# Minibinder swaps against the Pasteurella testudinis DUF596 domain-containing protein

Target sequence: MKKIKMDILAKSKGRTFIFLFNYFQQSYGCIEDNPRIKDLFLDFIVELMDKGELRLAYKGEYLIGSHREQVDTLKKAWPTHYNEDDPLFDIDNLWWYAYAPAGPVWIYENGDLIWECPA

Starting minibinder: MSEEDRRYLEKLERNIDFFEEELRELLAKVGSLGGKERERAERRIKKARISISVLERFYSAALREIRQ

Folding the sequences together gives this model.
């Protein structure tokens, strides 16, 4: 994994995907300026899952399927536009907290888990 | 207060802390930025302020529900 991605992981591990995506945007461009950012970020999540850094879960239950299939759940749910009438529908920010259908369970080398998925 | 309630409140606190730190950093440097960098920073400042406000409301609501 490249040094930039390792730095993003180090800053974000143990926290919600808000942190991970915000740090990712600082290195790879913000969602308003980079039309590929969503796919790049989702590829990064698959890479982290493949390396055993996190699993995806929702309300205490792990998602099933291949890592790509699980991340495709996030892709399908991730809106293409902001909603002026709903500040939680902030697609690069609070959406990860309020509406995302999965979130991270972080895996540490000593076997410890930090559950930051939606409760 | 249950352990789940405690973890939820702690998660809210960490997210608020993130945006407060980001806001502090952006405000410290925005005056020296120009062009697209400044516009991007001003957008991030606005988003951070809204996010803090929303999350603080969630925190207060959670405390009220936990207490009764």
């Amino acid at each position: 994994m490249k040094k930039i991605k390792m730095d993003i992981l180090a800053k974000s591990k143990g926290r919600t995907f808000i942190f991970l995506f915000n740090y990712f945007q600082q290195s790879y461009g913000c969602i308003e300026d980079n039309p590929r950012i969503k796919d790049l970020f989702l590829d990064f999540i698959v890479e982290l899952m493949d390396k055993g850094e996190l699993r995806l879960a929702y309300k205490g239950e792990y998602l099933i399927g291949s890592h790509r299939e699980q991340v495709d759940t996030l892709k399908k749910a991730w809106p293409t536009h902001y909603n002026e009438d709903d500040p939680l529908f902030d697609i690069d920010n609070l959406w990860w907290y309020a509406y995302a259908p999965a979130g991270p369970v972080w895996i540490y080398e000593n076997g410890d888990l930090i559950w930051e998925c939606p409760a | 207060m249950s352990e789940e309630d405690r973890r939820y409140l702690e998660k809210l606190e960490r997210n608020i802390d993130f945006f407060e730190e980001e806001l502090r950093e952006l405000l410290a440097k925005v005056g020296s930025l120009g062009g697209k960098e400044r516009e991007r920073a001003e957008r991030r400042i606005k988003k951070a302020r809204i996010s803090i406000s929303v999350l603080e409301r969630f925190y207060s609501a959670a405390l009220r529900e936990i207490r009764q």

The site combined helical target residues, including Ile18, Phe19, Asn22, Leu94 and Tyr97, with loops bearing Glu32, Asp33, Asp90, Asp92 and Glu116. The binder met it with helices 1 and 2.

All structures and binding outcomes here were computed, and none was measured in an assay. Each mutant was built on and compared with the baseline, the best design up to that point.

## p.Asn15Ile

The p.Asn15Ile mutant was predicted to gain substantial affinity and became the baseline. In helix 1, Asn15 had hydrogen-bonded to target Thr16, whereas isoleucine packed against target Ile18 and Tyr97. These nonpolar neighbours probably suited a hydrocarbon side chain better than an amide.

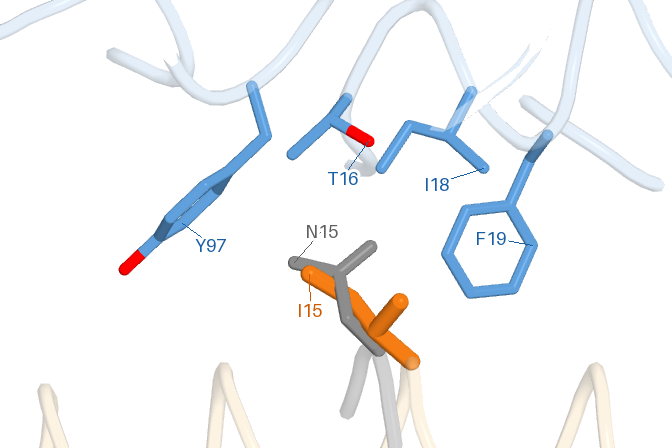
The p.Asn15Ile swap beside target Thr16, Ile18, Phe19 and Tyr97, with the old side chain gray, the new one orange and target residues blue. Here and below, any dashes link polar atoms that lie close in one sampled model; the text goes by what most predictions agree on, which may be fewer bonds.

## p.Lys11Phe

Predicted binding was impaired by p.Lys11Phe, and the baseline stayed. This helix 1 lysine had lain against target Tyr97 and formed a salt bridge with Glu116. The ring reached target Thr16 and Tyr97, but apparently could not repay the lost charge pair and the loss of Tyr97 packing by binder Leu12 and Ile15.

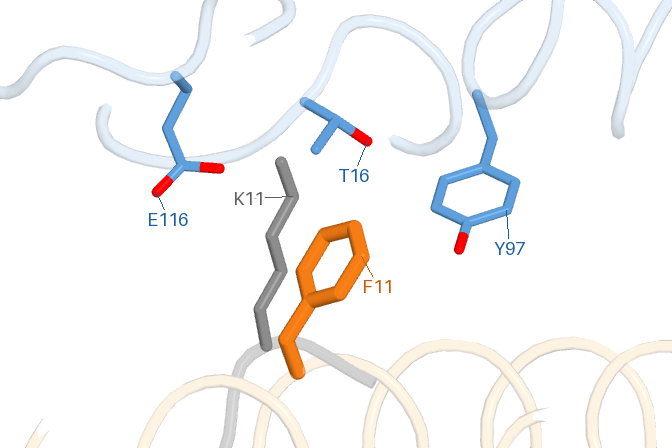
The p.Lys11Phe swap with target Thr16, Tyr97 and Glu116.

## p.Val54Thr

The computed binding outlook for p.Val54Thr was negative, so valine remained. From helix 2, it had touched target Pro87, Leu88 and Leu94. Threonine kept only the leucines, and binder Ser51 lost its hydrogen bond to target Asn93. A hydroxyl probably fitted this greasy patch poorly.

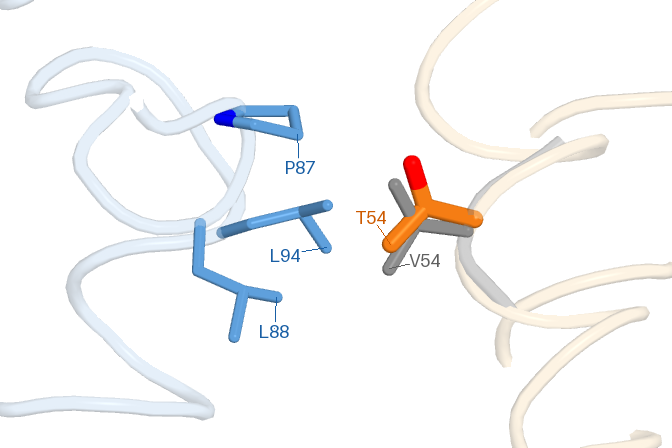
The p.Val54Thr swap with target Pro87, Leu88 and Leu94.

## p.Lys11Asp

With p.Lys11Asp, modelled engagement of the target waned sharply, and the swap was dropped. Aspartate gave up lysine's packing on target Tyr97 and placed a negative charge near target Glu116, likely turning attraction into repulsion.

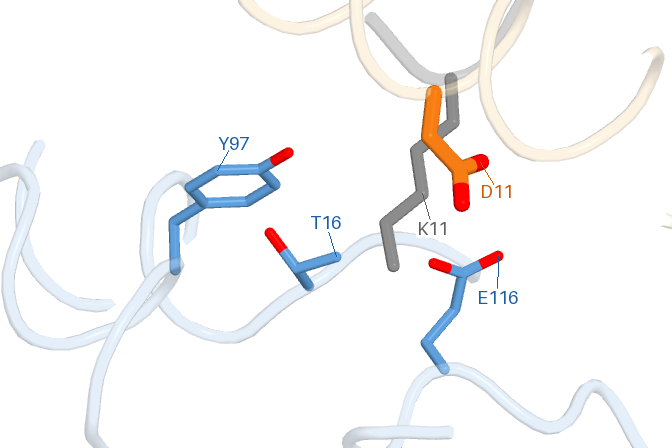
The p.Lys11Asp swap with target Thr16, Tyr97 and Glu116.

## p.Phe18Arg

The p.Phe18Arg mutant was predicted to lose much affinity and was discarded. The helix 1 ring had rested on target Phe19, Asn22 and Tyr23. A long, charged side chain may have been hard to accommodate there, but the mutant's placement was too uncertain to read its contacts.

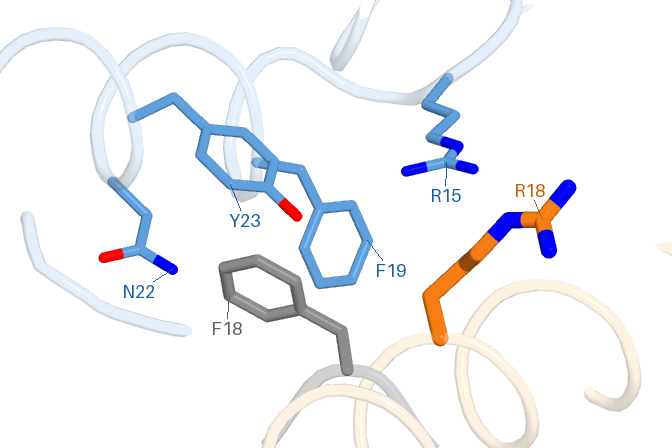
The p.Phe18Arg swap with target Arg15, Phe19, Asn22 and Tyr23.

## p.Glu22Asp

Binding was modelled as weaker with p.Glu22Asp, which was not kept. Glu22, in helix 1, had only grazed target Asn22 and Gln26, and the shorter aspartate grazed Gln26 alone. So small a local change explained little, though binder Arg14, Arg43 and Lys47 also lost packing.

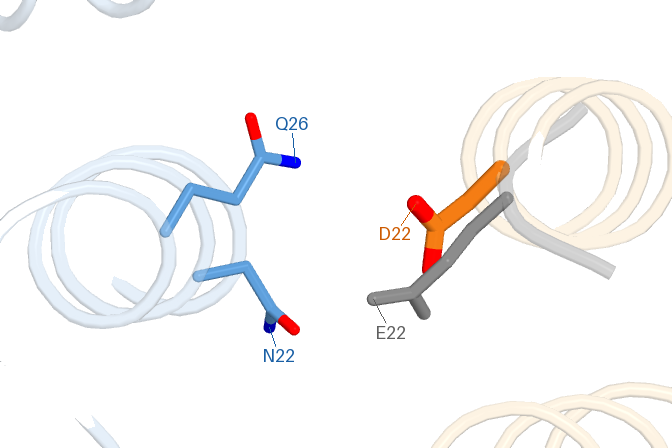
The p.Glu22Asp swap with target Asn22 and Gln26.

## p.Glu22Met

The predicted outlook for p.Glu22Met was positive, making it the baseline. Methionine settled against target Asn22, which glutamate had merely brushed. A flexible, uncharged side chain could plausibly cover this surface without the cost of stripping water from a carboxylate.

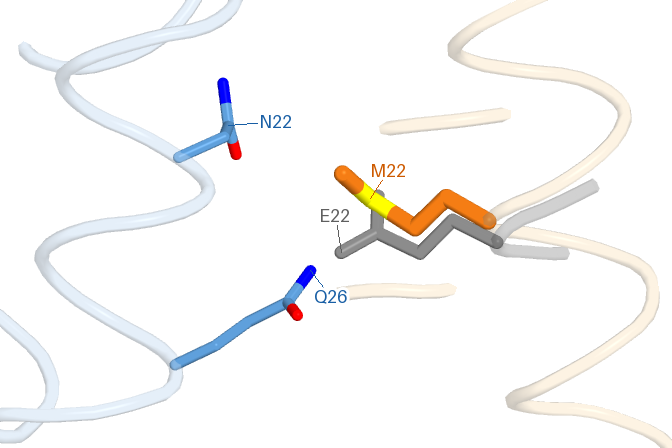
The p.Glu22Met swap with target Asn22 and Gln26.

## p.Phe18Gly

Computed engagement intensified greatly with p.Phe18Gly, which was carried forward. The ring's packing on target Ile18, Phe19, Asn22 and Tyr23 vanished, leaving glycine in faint contact with Arg15 and Phe19.

Binder Ile15 meanwhile traded target Ile18 for Thr16 and Phe19, and binder Lys11 gained a hydrogen bond to the backbone of target Cys117. Removing bulk may have let helix 1 seat better, which would also fit the poor result with arginine.

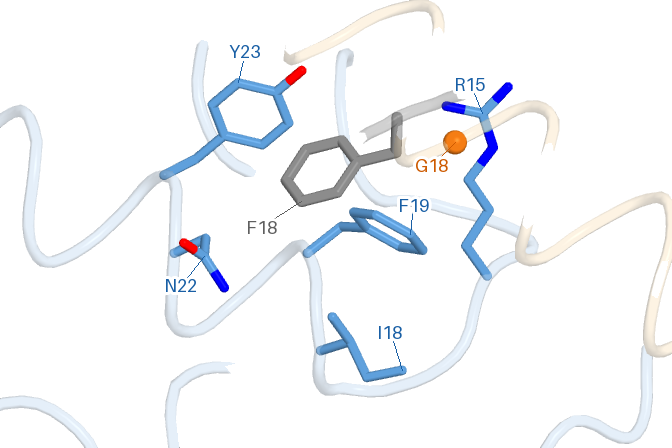
The p.Phe18Gly swap with target Arg15, Ile18, Phe19, Asn22 and Tyr23.

## p.Asp17Glu

The p.Asp17Glu mutant was expected to keep roughly the same affinity and was not adopted. Aspartate had skimmed target Arg15, and glutamate made no lasting contact, suggesting that this helix 1 position contributed little.

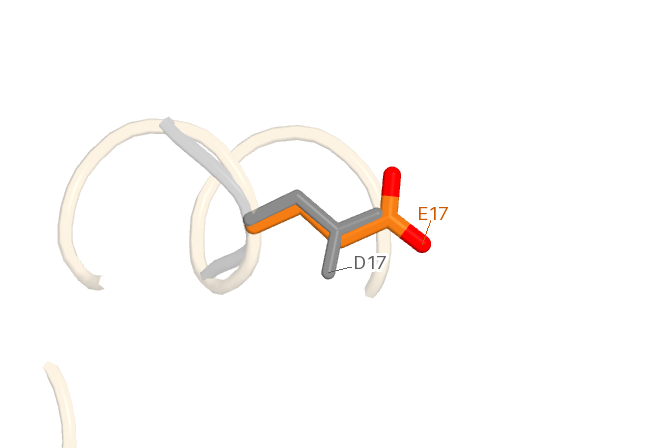
The p.Asp17Glu swap, with no target residue close enough to be drawn.

## p.Phe19Tyr

Predicted binding was essentially unchanged by p.Phe19Tyr, so phenylalanine stayed. Both rings packed from helix 1 against target Ile18, Phe19 and Leu94. Tyrosine added a hydrogen bond to target Asn93, perhaps only offsetting the cost of taking its hydroxyl out of water.

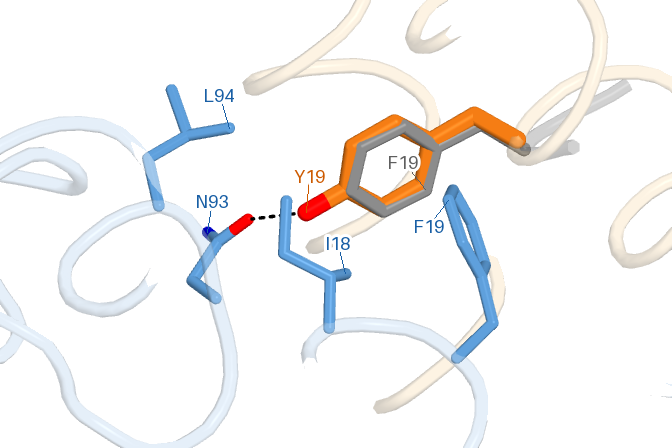
The p.Phe19Tyr swap with target Ile18, Phe19, Asn93 and Leu94.

## p.Lys11Phe

On the baseline now carrying Gly18 and Met22, the computed outlook for p.Lys11Phe was neutral, and lysine was retained. The pose shifted, and the ring packed against target Leu94 and Tyr97 without lysine's bond to the Cys117 backbone. Lysine had no salt bridge to target Glu116 in this baseline, possibly making it cheaper to replace than before.

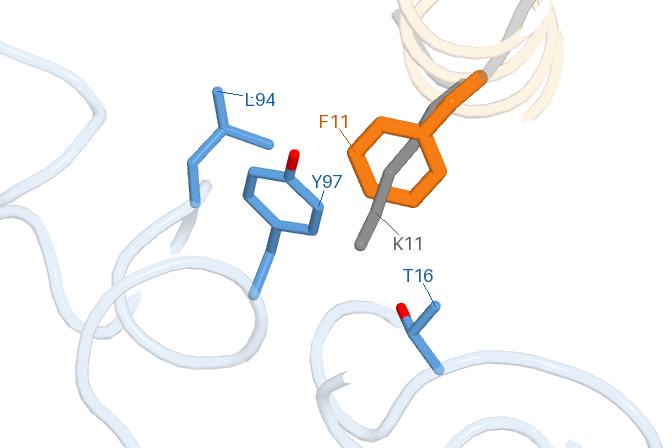
The p.Lys11Phe swap with target Thr16, Leu94 and Tyr97, the old binder laid onto the new pose.

## p.Leu12Met

Modelled engagement waned with p.Leu12Met, and it was set aside. Leucine had packed from helix 1 against target Tyr97, which methionine scarcely reached. Binder Phe58 lost that ring too. The branched leucine probably offered it a firmer surface.

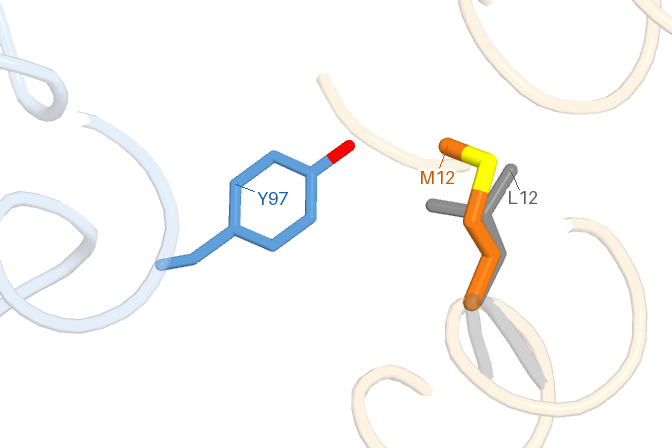
The p.Leu12Met swap with target Tyr97.

## p.Ile15Gly

The p.Ile15Gly mutant was predicted to lose considerable affinity, so isoleucine stayed. Its packing against target Thr16, Phe19 and Tyr97 dwindled to glancing contact with the aromatic rings. Glycine presumably left a cavity, consistent with the earlier preference for isoleucine over asparagine.

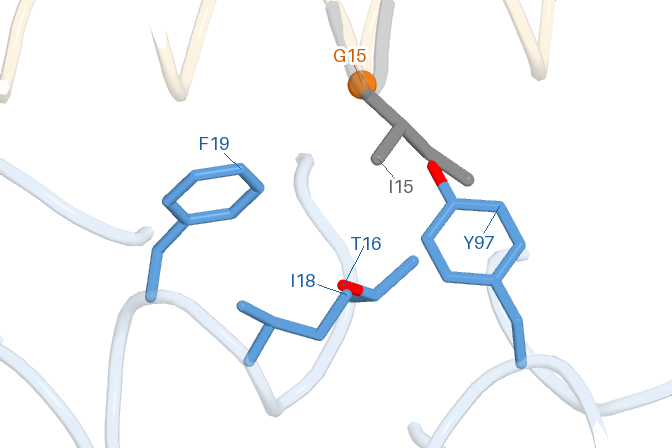
The p.Ile15Gly swap with target Thr16, Ile18, Phe19 and Tyr97.

## p.Ser51His

Binding was computed to be impaired by p.Ser51His, leaving the baseline in place. The helix 2 serine had hydrogen-bonded to target Asn93 and touched Leu94. Histidine packed against both and bonded to target Asp90 instead. Its bulk may have nudged the helix, since binder Arg40 lost its salt bridge to target Asp33 and binder Phe58 left target Tyr97.

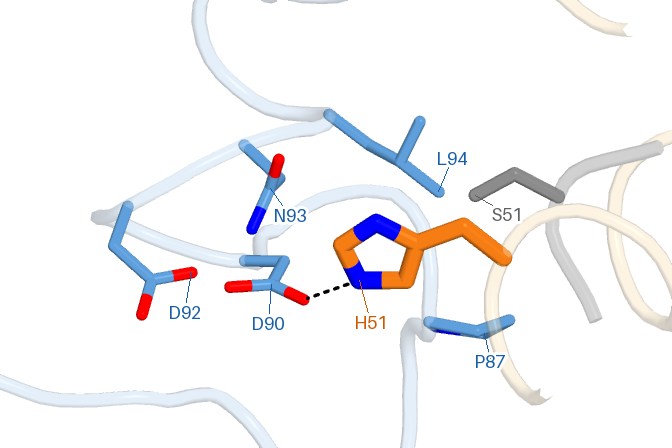
The p.Ser51His swap with target Pro87, Asp90, Asp92, Asn93 and Leu94.

## p.Arg44Phe

The predicted outlook for p.Arg44Phe was neutral, and arginine was kept. From helix 2, it had hydrogen-bonded to target Asn22 and Gln25 and paired with Asp92. Phenylalanine lay across target Asn22, Gln25, Gln26 and Cys30, its packing apparently compensating for the lost polar bonds.

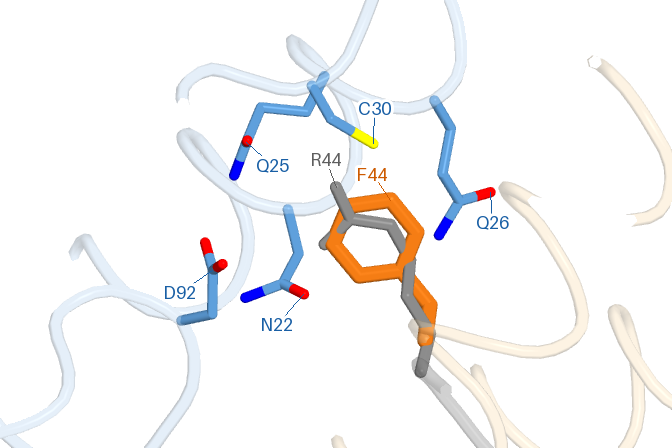
The p.Arg44Phe swap with target Asn22, Gln25, Gln26, Cys30 and Asp92.

## p.Glu21Ala

Modelled engagement persisted almost unchanged with p.Glu21Ala, which was not carried forward. The helix 1 glutamate's salt bridge to target Arg15 gave way to slight contact with Tyr23, and binder Glu25 lost its hydrogen bond to that tyrosine. These links may have been worth little in competition with water.

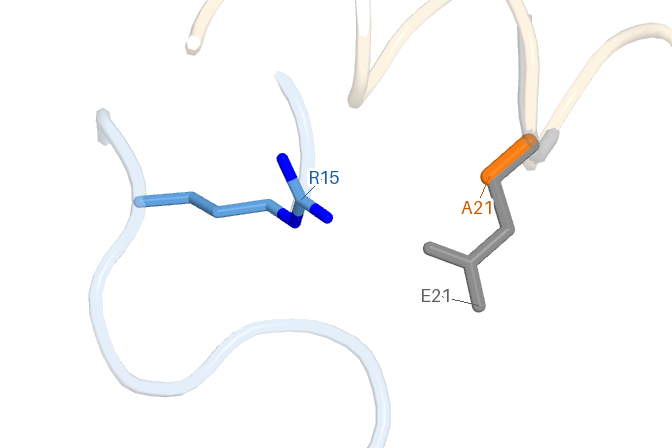
The p.Glu21Ala swap with target Arg15.

## The final design

The best design overall was p.Asn15Ile/p.Phe18Gly/p.Glu22Met, predicted to bind far better than the start through a confidently modelled interface.

Final sequence: MSEEDRRYLEKLERIIDGFEEMLRELLAKVGSLGGKERERAERRIKKARISISVLERFYSAALREIRQ

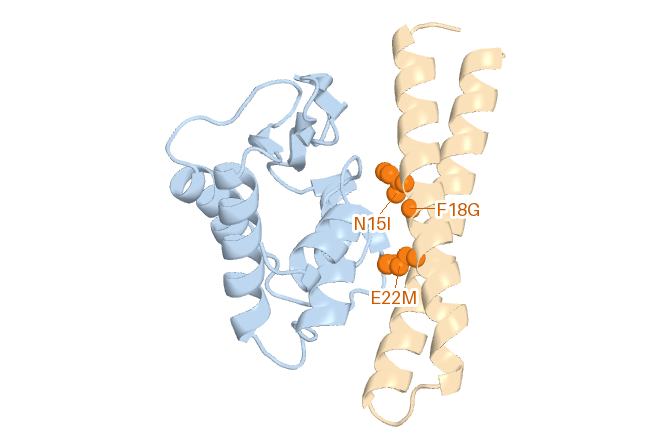
The whole final complex, with the target pale blue, the binder pale orange and side chains that differ from the start as orange spheres.

## What the target wanted from a binder

The predictions favored nonpolar packing over target Phe19, Leu94 and Tyr97, supplied by binder Leu12, Ile15 and Val54, with phenylalanine or tyrosine at 19. Binder Leu55 and Phe58 added to it but were never varied. Glycine was preferred at binder position 18, methionine at 22 and the small serine at 51.

Binder Arg14, Arg40, Arg43 and Lys47, also untested, paired with the target's acidic loops. Lysine suited position 11, where phenylalanine matched it only on the later baseline. Positions 17, 21 and 44 tolerated the swaps tried.

The predictions argued most strongly against an acid at binder position 11, a small or polar residue at 15, and bulk at 18. They also disfavored methionine at 12, acids at 22, histidine at 51 and threonine at 54.